Antibody Variants Against a Thioredoxin Domain-Containing Protein

The target, from Pseudomonadota: MLAAALCSAALLAACSHHDAPWQLTDVSGHLPDLDFTLTGDDGKPVTGDAFRGDTTLVYFGYTHCPDVCPETMARLMQVLGKLGPDAQRVRILFVTVDPARDTPQALHDYVGAFDAQHARGLTGSDAQIKGLAQRYRVAYQMEKRDPNGNYDVTHSSAVYIFDAQGHARLLATDQNTPDQIAQDLRRIIEVRS

The starting antibody Fv: VH: QVQLVQSGPEVKKPGASVKVSCKASGYTFTDPIISWVRQAPGQGLEWLGWISLDDGVPNYAQKFQGRVTMTTDTSTSTASMELRSLRSDDTAVYYCAREPSGYYDPDDEDDDDDEFPWGQGTLVTVSS VL: DIQMTQSPVSLSASVGDRVTITCRASQSIEGYYNWYQQKPGRAPKLLIYYNSRFHTGGPSRFSGRGSETEFSLTISSLQPEDFATYYCQQSLILPDTFGQGTKLEIK

Folding the sequences together gives this model.
């Protein structure tokens, strides 16, 4: 009688924990699995499968982005700091929306200035970048060149978060704090499923 | 000039299936995603799913999961959508559409202006 | 799924008027919204892609703006060809979801 009641209470507590609300936008079941073929910042081919086993954060940006991309990367560095040892289970993919200017070497130098251990730059053909952006609803548009040939790219600011099995789980925006992102990432890392 | 041309209207009975085709012309069928959207008479727009040309992998709205199959044939530049187990509330105009993407080269104003066309629509009528 | 609630359902206006159509999302979608124009018997046409006017051939009199959950389409000076039904759409997550439409009619 008493042992059965204790077992029931433990089961109810586990169910309550499972239902805790996310701080980030929950996209589970609403976006495709992490899947791509691109060129890494070492110049070698890389696929989405290479990141199974880790929690993967995917951000679409470009190295000539004046403000929002450096700000986003800096915010992700704060998240890694808050995760402590759990950060070793995290990978950050910086996918260029401007492959014409973002060579593998340019991306390598750019992401390495933020975090050479967790961050990796990805580039590819125009078709590969367009396809991946469409897959995750990332909008981008090259703006008109100035007289010196420089241009900006308008693009989405979201960070897409995939679990160790490559399932899309969460989306972070500029409205989410480093604390909110770190809190939810710990939950994703702990689930292991 | 980019165009999507769909197959003609269909009349079906409840329980049957319908297959709507969508043929691309005026561009290479290498753009990665075709979406399917329907519109019941006098109603708004409802997304059924899309299919990626890169890997042929579809993504379906949960409402249609198990009833819809989307395929592509790059050799004929044709996307197809099959809806099974038809009901009267499946009566609608079915559209294929090029998924929007952002690429525009200001130096080449003639070639890289992407229109994001929809097909002309295919009326599917389901009645007993 | 993200629900999109569009208002007004219909609107009468004259050539030269400034009109605004509003859409509300059931959760924050940031800039992940589109606007479409549809004329009777025709397929929808994309006007606004991702919170900005893309180079889609659309006229500069159409502009979009929005915040976390509330978005608007403004036509700064109505032309005869603008009388149509307008739909908002969220593109943050699948499935795509649309507002129920706003029919814009000539007065």
């Amino acid at each position: 009688m008493l042992a059965a009641a204790l077992c029931s209470a433990a089961l109810l507590a586990a169910c309550s924990h499972h239902d805790a609300p996310w701080q980030l936008t929950d996209v589970s079941g609403h976006l495709p699995d992490l899947d791509f073929t691109l060129t890494g910042d070492d110049g070698k081919p890389v696929t989405g499968d290479a990141f199974r086993g880790d929690t993967t954060l995917v951000y679409f940006g470009y190295t000539h982005c004046p403000d929002v991309c450096p700000e986003t990367m800096a915010r992700l560095m704060q998240v890694l700091g808050k995760l402590g040892p759990d950060a070793q289970r995290v990978r950050i993919l910086f996918v260029t929306v401007d492959p014409a200017r973002d060579t593998p070497q340019a991306l390598h130098d750019y992401v390495g200035a933020f975090d050479a251990q967790h961050a990796r730059g990805l580039t590819g053909s125009d078709a590969q970048i367009k396809g991946l952006a469409q897959r995750y609803r990332v909008a981008y548009q090259m703006e008109k060149r100035d007289p010196n040939g420089n241009y900006d790219v308008t693009h989405s600011s979201a960070v897409y978060i995939f679990d160790a099995q490559g399932h899309a789980r969460l989306l972070a925006t500029d409205q989410n704090t480093p604390d909110q992102i770190a809190q939810d990432l710990r939950r994703i890392i702990e689930v292991r499923s | 000039q980019v165009q999507l041309v769909q197959s003609g209207p269909e009349v079906k009975k409840p329980g049957a299936s319908v297959k709507v085709s969508c043929k691309a012309s005026g561009y290479t069928f290498t753009d990665p995603i075709i979406s399917w959207v329907r519109q019941a008479p006098g109603q708004g727009l409802e997304w059924l799913g899309w299919i990626s040309l890169d890997d042929g992998v579809p993504n379906y709205a949960q409402k249609f999961q198990g009833r819809v199959t989307m395929t592509t044939d790059t050799s004929t530049s044709t996307a197809s959508m099959e809806l099974r187990s038809l009901r009267s509330d499946d009566t609608a105009v079915y559209y294929c559409a090029r998924e929007p993407s952002g690429y525009y080269d200001p130096d080449d104003e003639d070639d890289d202006d992407d229109e994001f066309p929809w097909g002309q629509g295919t009326l599917v009528t389901v009645s007993s | 799924d993200i629900q999109m609630t569009q208002s007004p359902v219909s609107l009468s206006a004259s050539v030269g008027d400034r009109v605004t159509i509003t859409c509300r999302a059931s959760q924050s979608i940031e800039g992940y919204y589109n606007w479409y124009q549809q004329k009777p018997g025709r397929a929808p046409k994309l006007l606004i892609y991702y919170n900005s006017r893309f180079h889609t051939g659309g006229p500069s009199r159409f502009s979009g703006r929005g915040s976390e959950t509330e978005f608007s389409l403004t036509i700064s000076s109505l032309q005869p060809e603008d009388f149509a039904t307008y739909y908002c759409q969220q593109s943050l997550i699948l499935p795509d979801t649309f507002g129920q439409g706003t029919k814009l009619e000539i007065k």

The site spans a helix bearing Lys130, Gln134 and Arg135, the following stretch from Arg137 to Met142, and a loop holding Val27 and His30, with Tyr160 and Thr173 nearby. Target residues have no prefix, while H: and L: mark the binder's heavy and light chains, each numbered sequentially. All structures here are modeled, so every binding effect is a prediction, not a measurement. Each variant is made from, and compared with, the reference: the best design so far.

1. H:p.Ile33Val shortens a CDR-H1 side chain that rests against Gln134. Is predicted binding better, worse or tied? Worse. Valine only grazes Gln134, and H:Asp55 loses its salt bridge to Arg135. Isoleucine's extra carbon probably helps fill the space beside the helix.

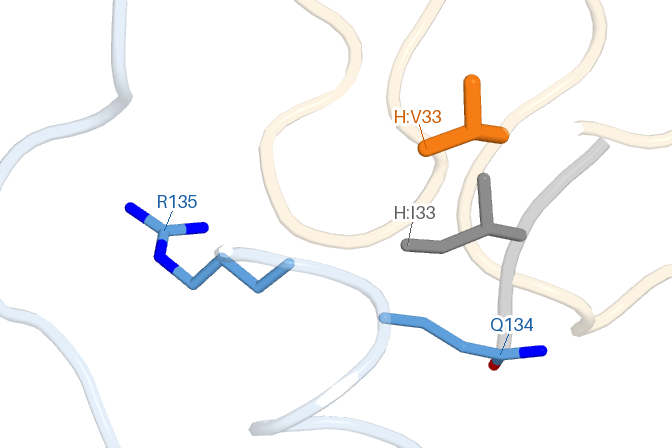
H:p.Ile33Val near Gln134 and Arg135, with the old side chain gray, the new one orange and target residues blue. Throughout, dashed lines are the polar contacts of just the one model drawn; the discussion ignores those that don't recur across predictions.

2. H:p.Glu99Asp alters a CDR-H3 residue that pairs with Arg137 and both touches and hydrogen-bonds to Gln134. Is the variant predicted to be a poorer binder than the reference? No, an equivalent one. Aspartate lets go of Gln134 but keeps the salt bridge, suggesting that charge matters more than reach here.

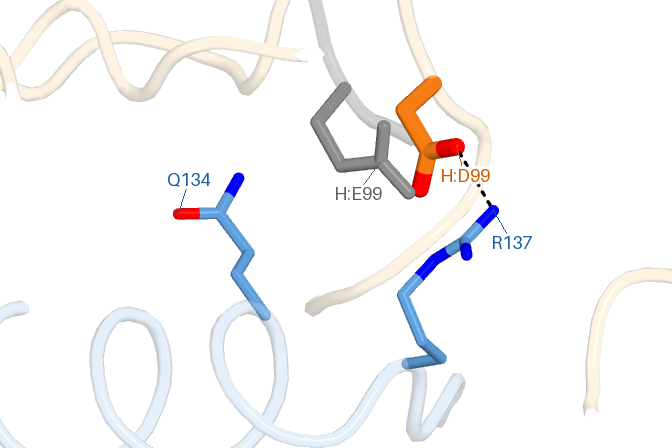
H:p.Glu99Asp near Gln134 and Arg137.

3. L:p.Leu94Arg changes a CDR-L3 residue whose backbone hydrogen-bonds to His30. Does it make the modeled binder stickier? No, less sticky. Arginine lies against His30, but the bond between the two backbones disappears. A larger side chain may sit awkwardly against this loop.

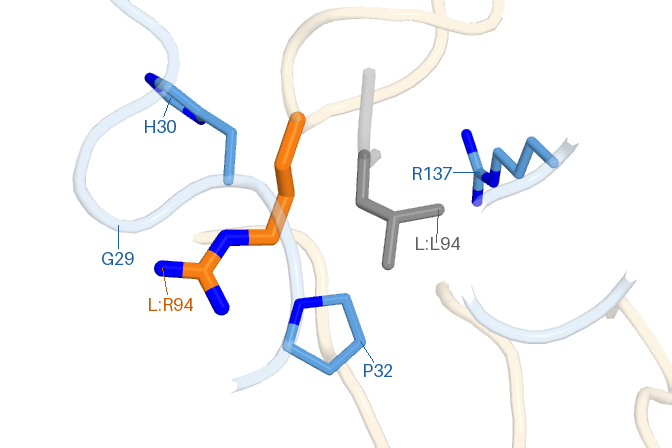
L:p.Leu94Arg near His30, Pro32 and Arg137.

4. L:p.Glu30Leu removes a CDR-L1 acid that hydrogen-bonds to Thr173 and sits near the like-charged Asp174. Is the prediction better, worse or a tie? A tie. Leucine nestles against Leu171 and Thr173. Nonpolar contact and relief from repulsion plausibly offset the lost hydrogen bond.

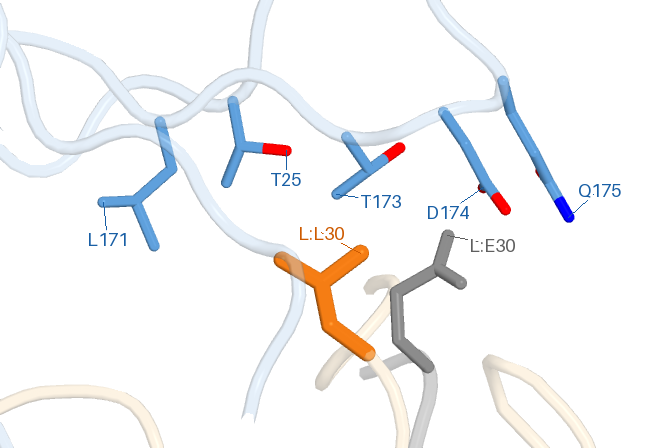
L:p.Glu30Leu near Leu171, Thr173 and Asp174.

5. L:p.Tyr50Arg replaces a CDR-L2 ring lying against Ala139 and Ser156. Should we expect a poorer binder? No, a comparable one. Arginine gives up those contacts and hydrogen-bonds to the backbone of Arg137, apparently an even trade.

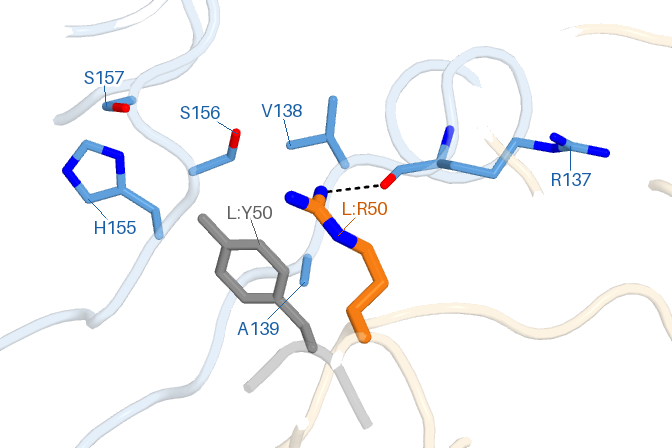
L:p.Tyr50Arg near Arg137, Ala139 and Ser156.

6. L:p.Asp96Tyr acts on a CDR-L3 residue that forms a salt bridge with Arg137. Is the variant predicted to be stickier? No, about equally sticky. Tyrosine leans on Arg137, and H:Gly102 gains a backbone bond to Val138. Aromatic rings pair well with arginine, which may help compensate for the missing charge.

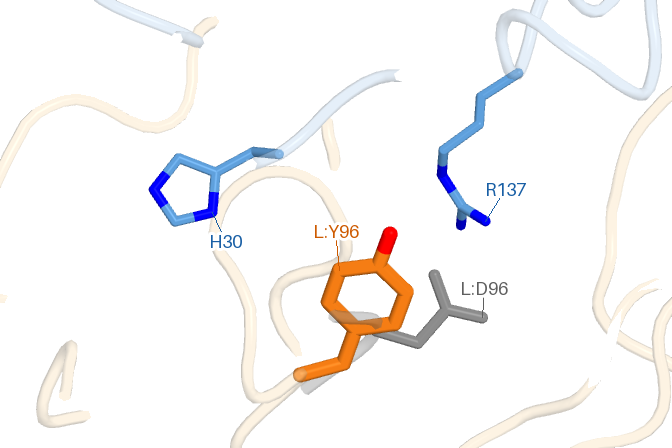
L:p.Asp96Tyr near His30 and Arg137.

7. H:p.Ser101Gln enlarges a CDR-H3 residue touching Gln134. Does computed binding come out better, worse or tied? Worse. Glutamine still touches Gln134, but H:Trp50 loses contact with Arg137 and H:Glu99 loses its hydrogen bond to Gln134. The longer side chain may crowd a spot that suits serine.

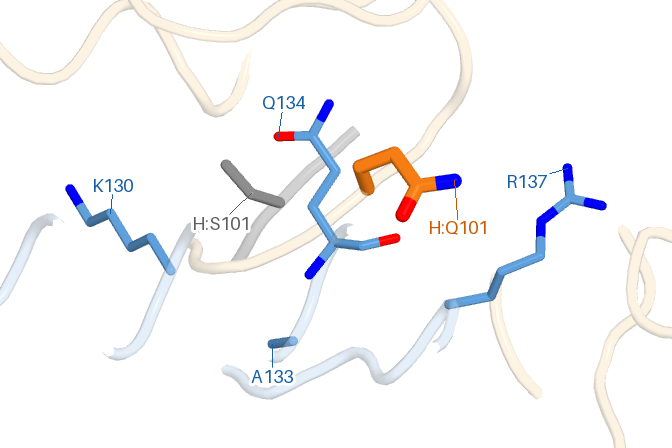
H:p.Ser101Gln near Ala133, Gln134 and Arg137.

8. L:p.Leu94His returns to the residue whose backbone holds the target's His30. Is this a poorer binder in the model? Yes, a poorer one. The pose shifts, and histidine touches His30 without making the hydrogen bonds. Like arginine, the ring may fit this loop less comfortably than leucine does.

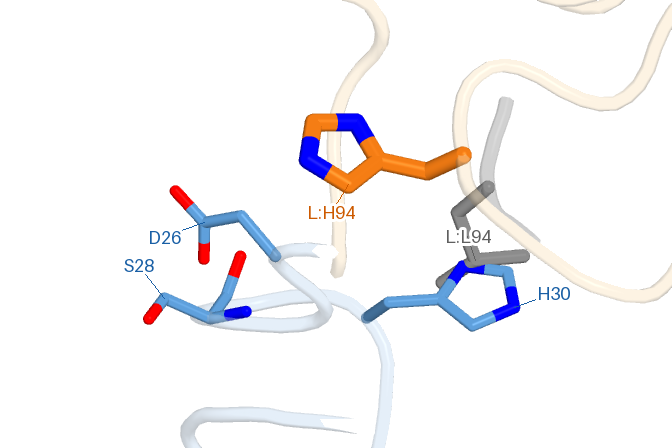
L:p.Leu94His near Asp26, Ser28 and His30, with the old binder laid onto the new pose.

9. H:p.Tyr104Ile replaces a CDR-H3 ring that only brushes Gln141 and Met142. Does it make the binder stickier in the prediction? Yes, stickier, and this variant becomes the reference. The pose shifts: isoleucine settles against Ala139 and its backbone bonds to that of Tyr140, while H:Gly102 gains a backbone bond to Val138. Beta-branched residues favor extended backbones, so isoleucine likely helps the loop run alongside the target's strand.

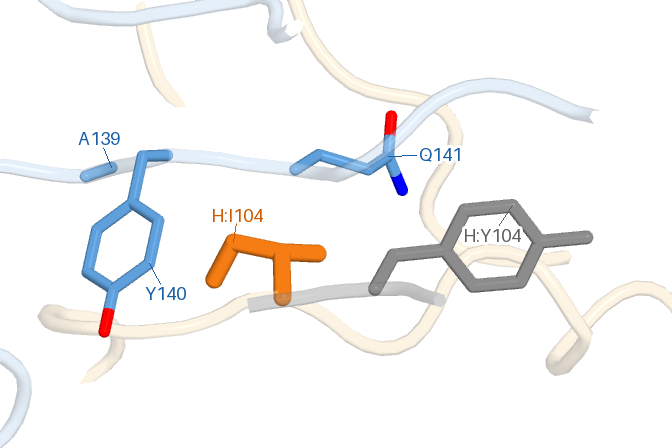
H:p.Tyr104Ile near Ala139, Tyr140 and Gln141, with the old binder laid onto the new pose.

10. L:p.Leu94Phe changes a leucine that, in the new reference, touches His30 and bonds to it through its own backbone. Is predicted binding better, worse or tied? Worse. Phenylalanine keeps both interactions and reaches Arg137, but L:Leu92 leaves Val27 and L:Tyr32 leaves Leu171. The extra bulk may displace its neighbors.

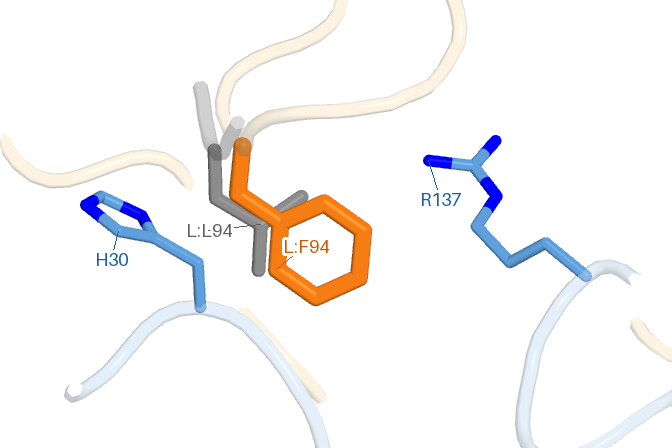
L:p.Leu94Phe near His30 and Arg137.

11. H:p.Asp55Gly removes the CDR-H2 side chain that pairs with Arg135. Is a poorer binder predicted? Yes, a poorer one. Glycine makes no lasting target contact, and several light-chain contacts also fade. Losing the salt bridge may contribute, but variant 5 loses it and ties, so added loop flexibility could matter too.

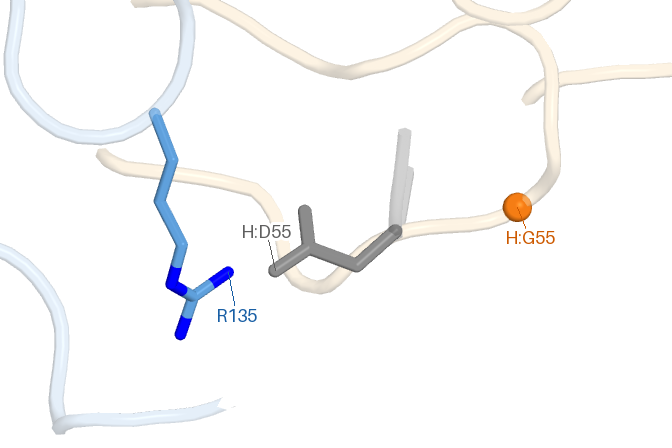
H:p.Asp55Gly near Arg135.

12. L:p.Leu92Phe puts a ring at a CDR-L3 position touching Val27. Is the modeled binder stickier? No, less sticky. Phenylalanine meets Thr25 and Leu171 instead, while L:Glu30 loses both of those contacts and L:Tyr32 loses Leu171. The ring seems to take over surface that CDR-L1 already covers.

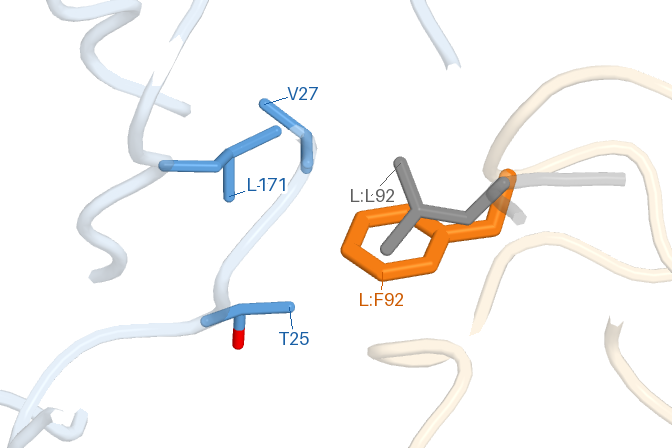
L:p.Leu92Phe near Thr25, Val27 and Leu171.

13. L:p.His55Tyr alters a CDR-L2 residue with no persistent target contact. Is the prediction better, worse or a tie? Worse. Tyrosine just skims Gln141, while light-chain contacts with Thr25, Val27 and Leu171 disappear. The effect is probably indirect, and the contacts do not reveal its cause.

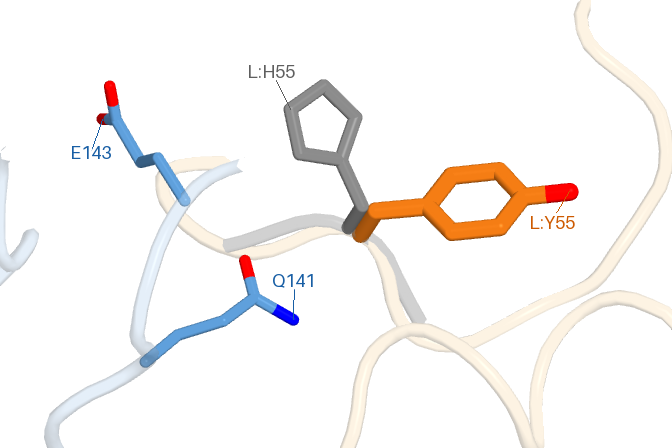
L:p.His55Tyr near Gln141 and Glu143.

14. L:p.Tyr32Ala removes a CDR-L1 ring that hydrogen-bonds to Tyr160 and rests on Leu171. Is the variant expected to be a poorer binder? No, an equivalent one. Alanine makes no stable contact, but H:Trp50 gains Arg135 and L:Ile93 gains Leu31. Such adjustments may compensate. The tie also cautions against blaming earlier setbacks on this tyrosine's separation from Leu171 alone.

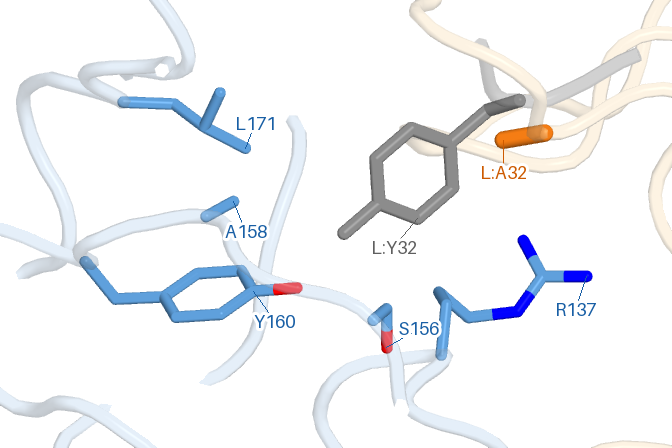
L:p.Tyr32Ala near Arg137, Tyr160 and Leu171.

15. L:p.Ile93Leu moves the branch point of a CDR-L3 side chain lying against Val27 and His30. Is the result predicted to be stickier? Yes, stickier, and it becomes the reference. Leucine keeps both partners, L:Leu92 moves from Val27 to Leu171, and L:Leu94 regains its bond to the His30 backbone. That bond also returns in variants 12 and 13, so it cannot be the whole explanation. Leucine's shape may simply seat the loop better.

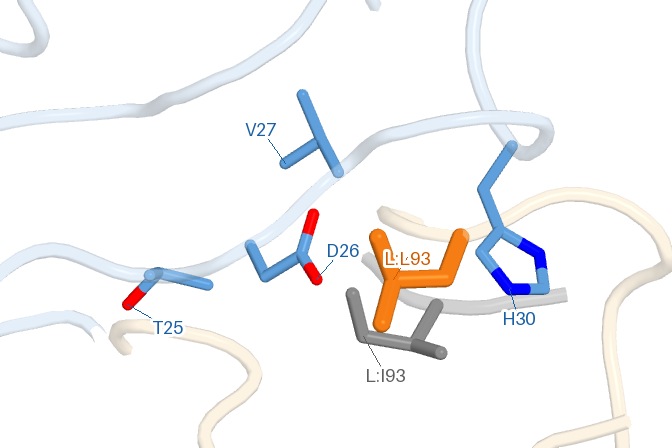
L:p.Ile93Leu near Val27 and His30.

16. H:p.Gly102Tyr adds a side chain to a CDR-H3 residue whose backbone pairs with those of Val138 and Tyr140. Is computed binding better, worse or tied? Far worse. Tyrosine presses against Val138 and Ala139 and keeps the Tyr140 bond, but the Val138 bond breaks. H:Ser101 loses its close contact with Gln134 and Arg137, and H:Ile104 leaves Ala139. Glycine probably allows a closeness to the strand that a ring prevents.

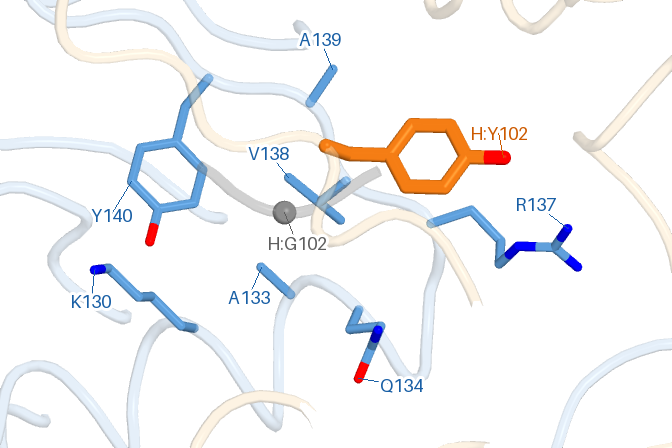
H:p.Gly102Tyr near Val138, Ala139 and Tyr140.

17. L:p.Leu94Phe is tried again, now beside L:Leu93, where the existing leucine bonds to His30 through its backbone. Is the predicted binder poorer than the reference? Yes, poorer. Phenylalanine keeps the bonds and touches His30, Leu31, Pro32 and Arg137, while L:Tyr32 leaves Leu171. The added contacts do not explain the drop, though every replacement tried here is consistent with a poor fit for larger side chains.

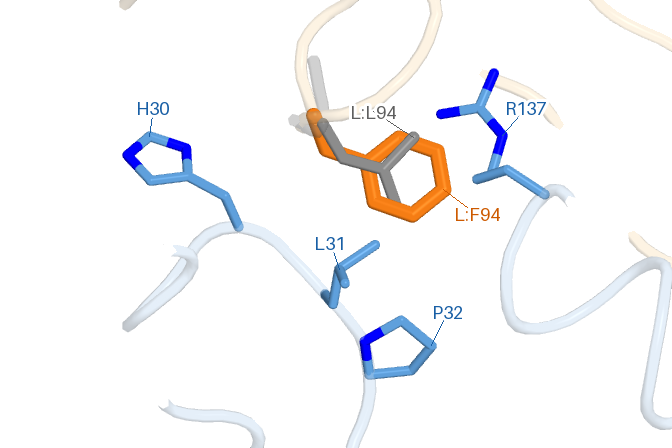
L:p.Leu94Phe near His30, Leu31, Pro32 and Arg137.

The best design overall is H:p.Tyr104Ile + L:p.Ile93Leu. It is predicted to bind far better than the starting antibody, with a confidently modeled interface.

Its sequence: VH: QVQLVQSGPEVKKPGASVKVSCKASGYTFTDPIISWVRQAPGQGLEWLGWISLDDGVPNYAQKFQGRVTMTTDTSTSTASMELRSLRSDDTAVYYCAREPSGYIDPDDEDDDDDEFPWGQGTLVTVSS VL: DIQMTQSPVSLSASVGDRVTITCRASQSIEGYYNWYQQKPGRAPKLLIYYNSRFHTGGPSRFSGRGSETEFSLTISSLQPEDFATYYCQQSLLLPDTFGQGTKLEIK

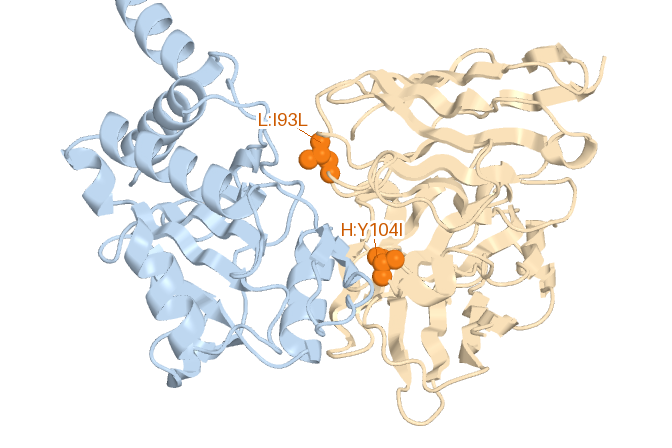
The whole final complex, with the target pale blue, the binder pale orange and the side chains that differ from the start as orange spheres.

Against this target, the predictions favor a CDR-H3 that pairs its backbone with Val138 and Tyr140, using glycine at H:102 and isoleucine at H:104 to cover Ala139. Beside Gln134, they favor a small serine at H:101 and isoleucine over valine at H:33. On the light chain, they favor leucines at L:92, L:93 and L:94, which respectively meet Leu171, cover Val27 and His30, and bond to His30 through the backbone.

Acidic residues complement the target's basic ones, with H:Asp31 at Lys130 and H:Glu99 and L:Asp96 at Arg137, although aspartate serves at H:99 and tyrosine at L:96. L:30, L:32 and L:50 also tolerate the replacements tried. H:Asp55 and L:His55 are best kept, even though neither is among the final contacts. Above all, the predictions disfavor added bulk at H:102, and also at H:101, L:92 and L:94, even when the larger side chain touches more of the target.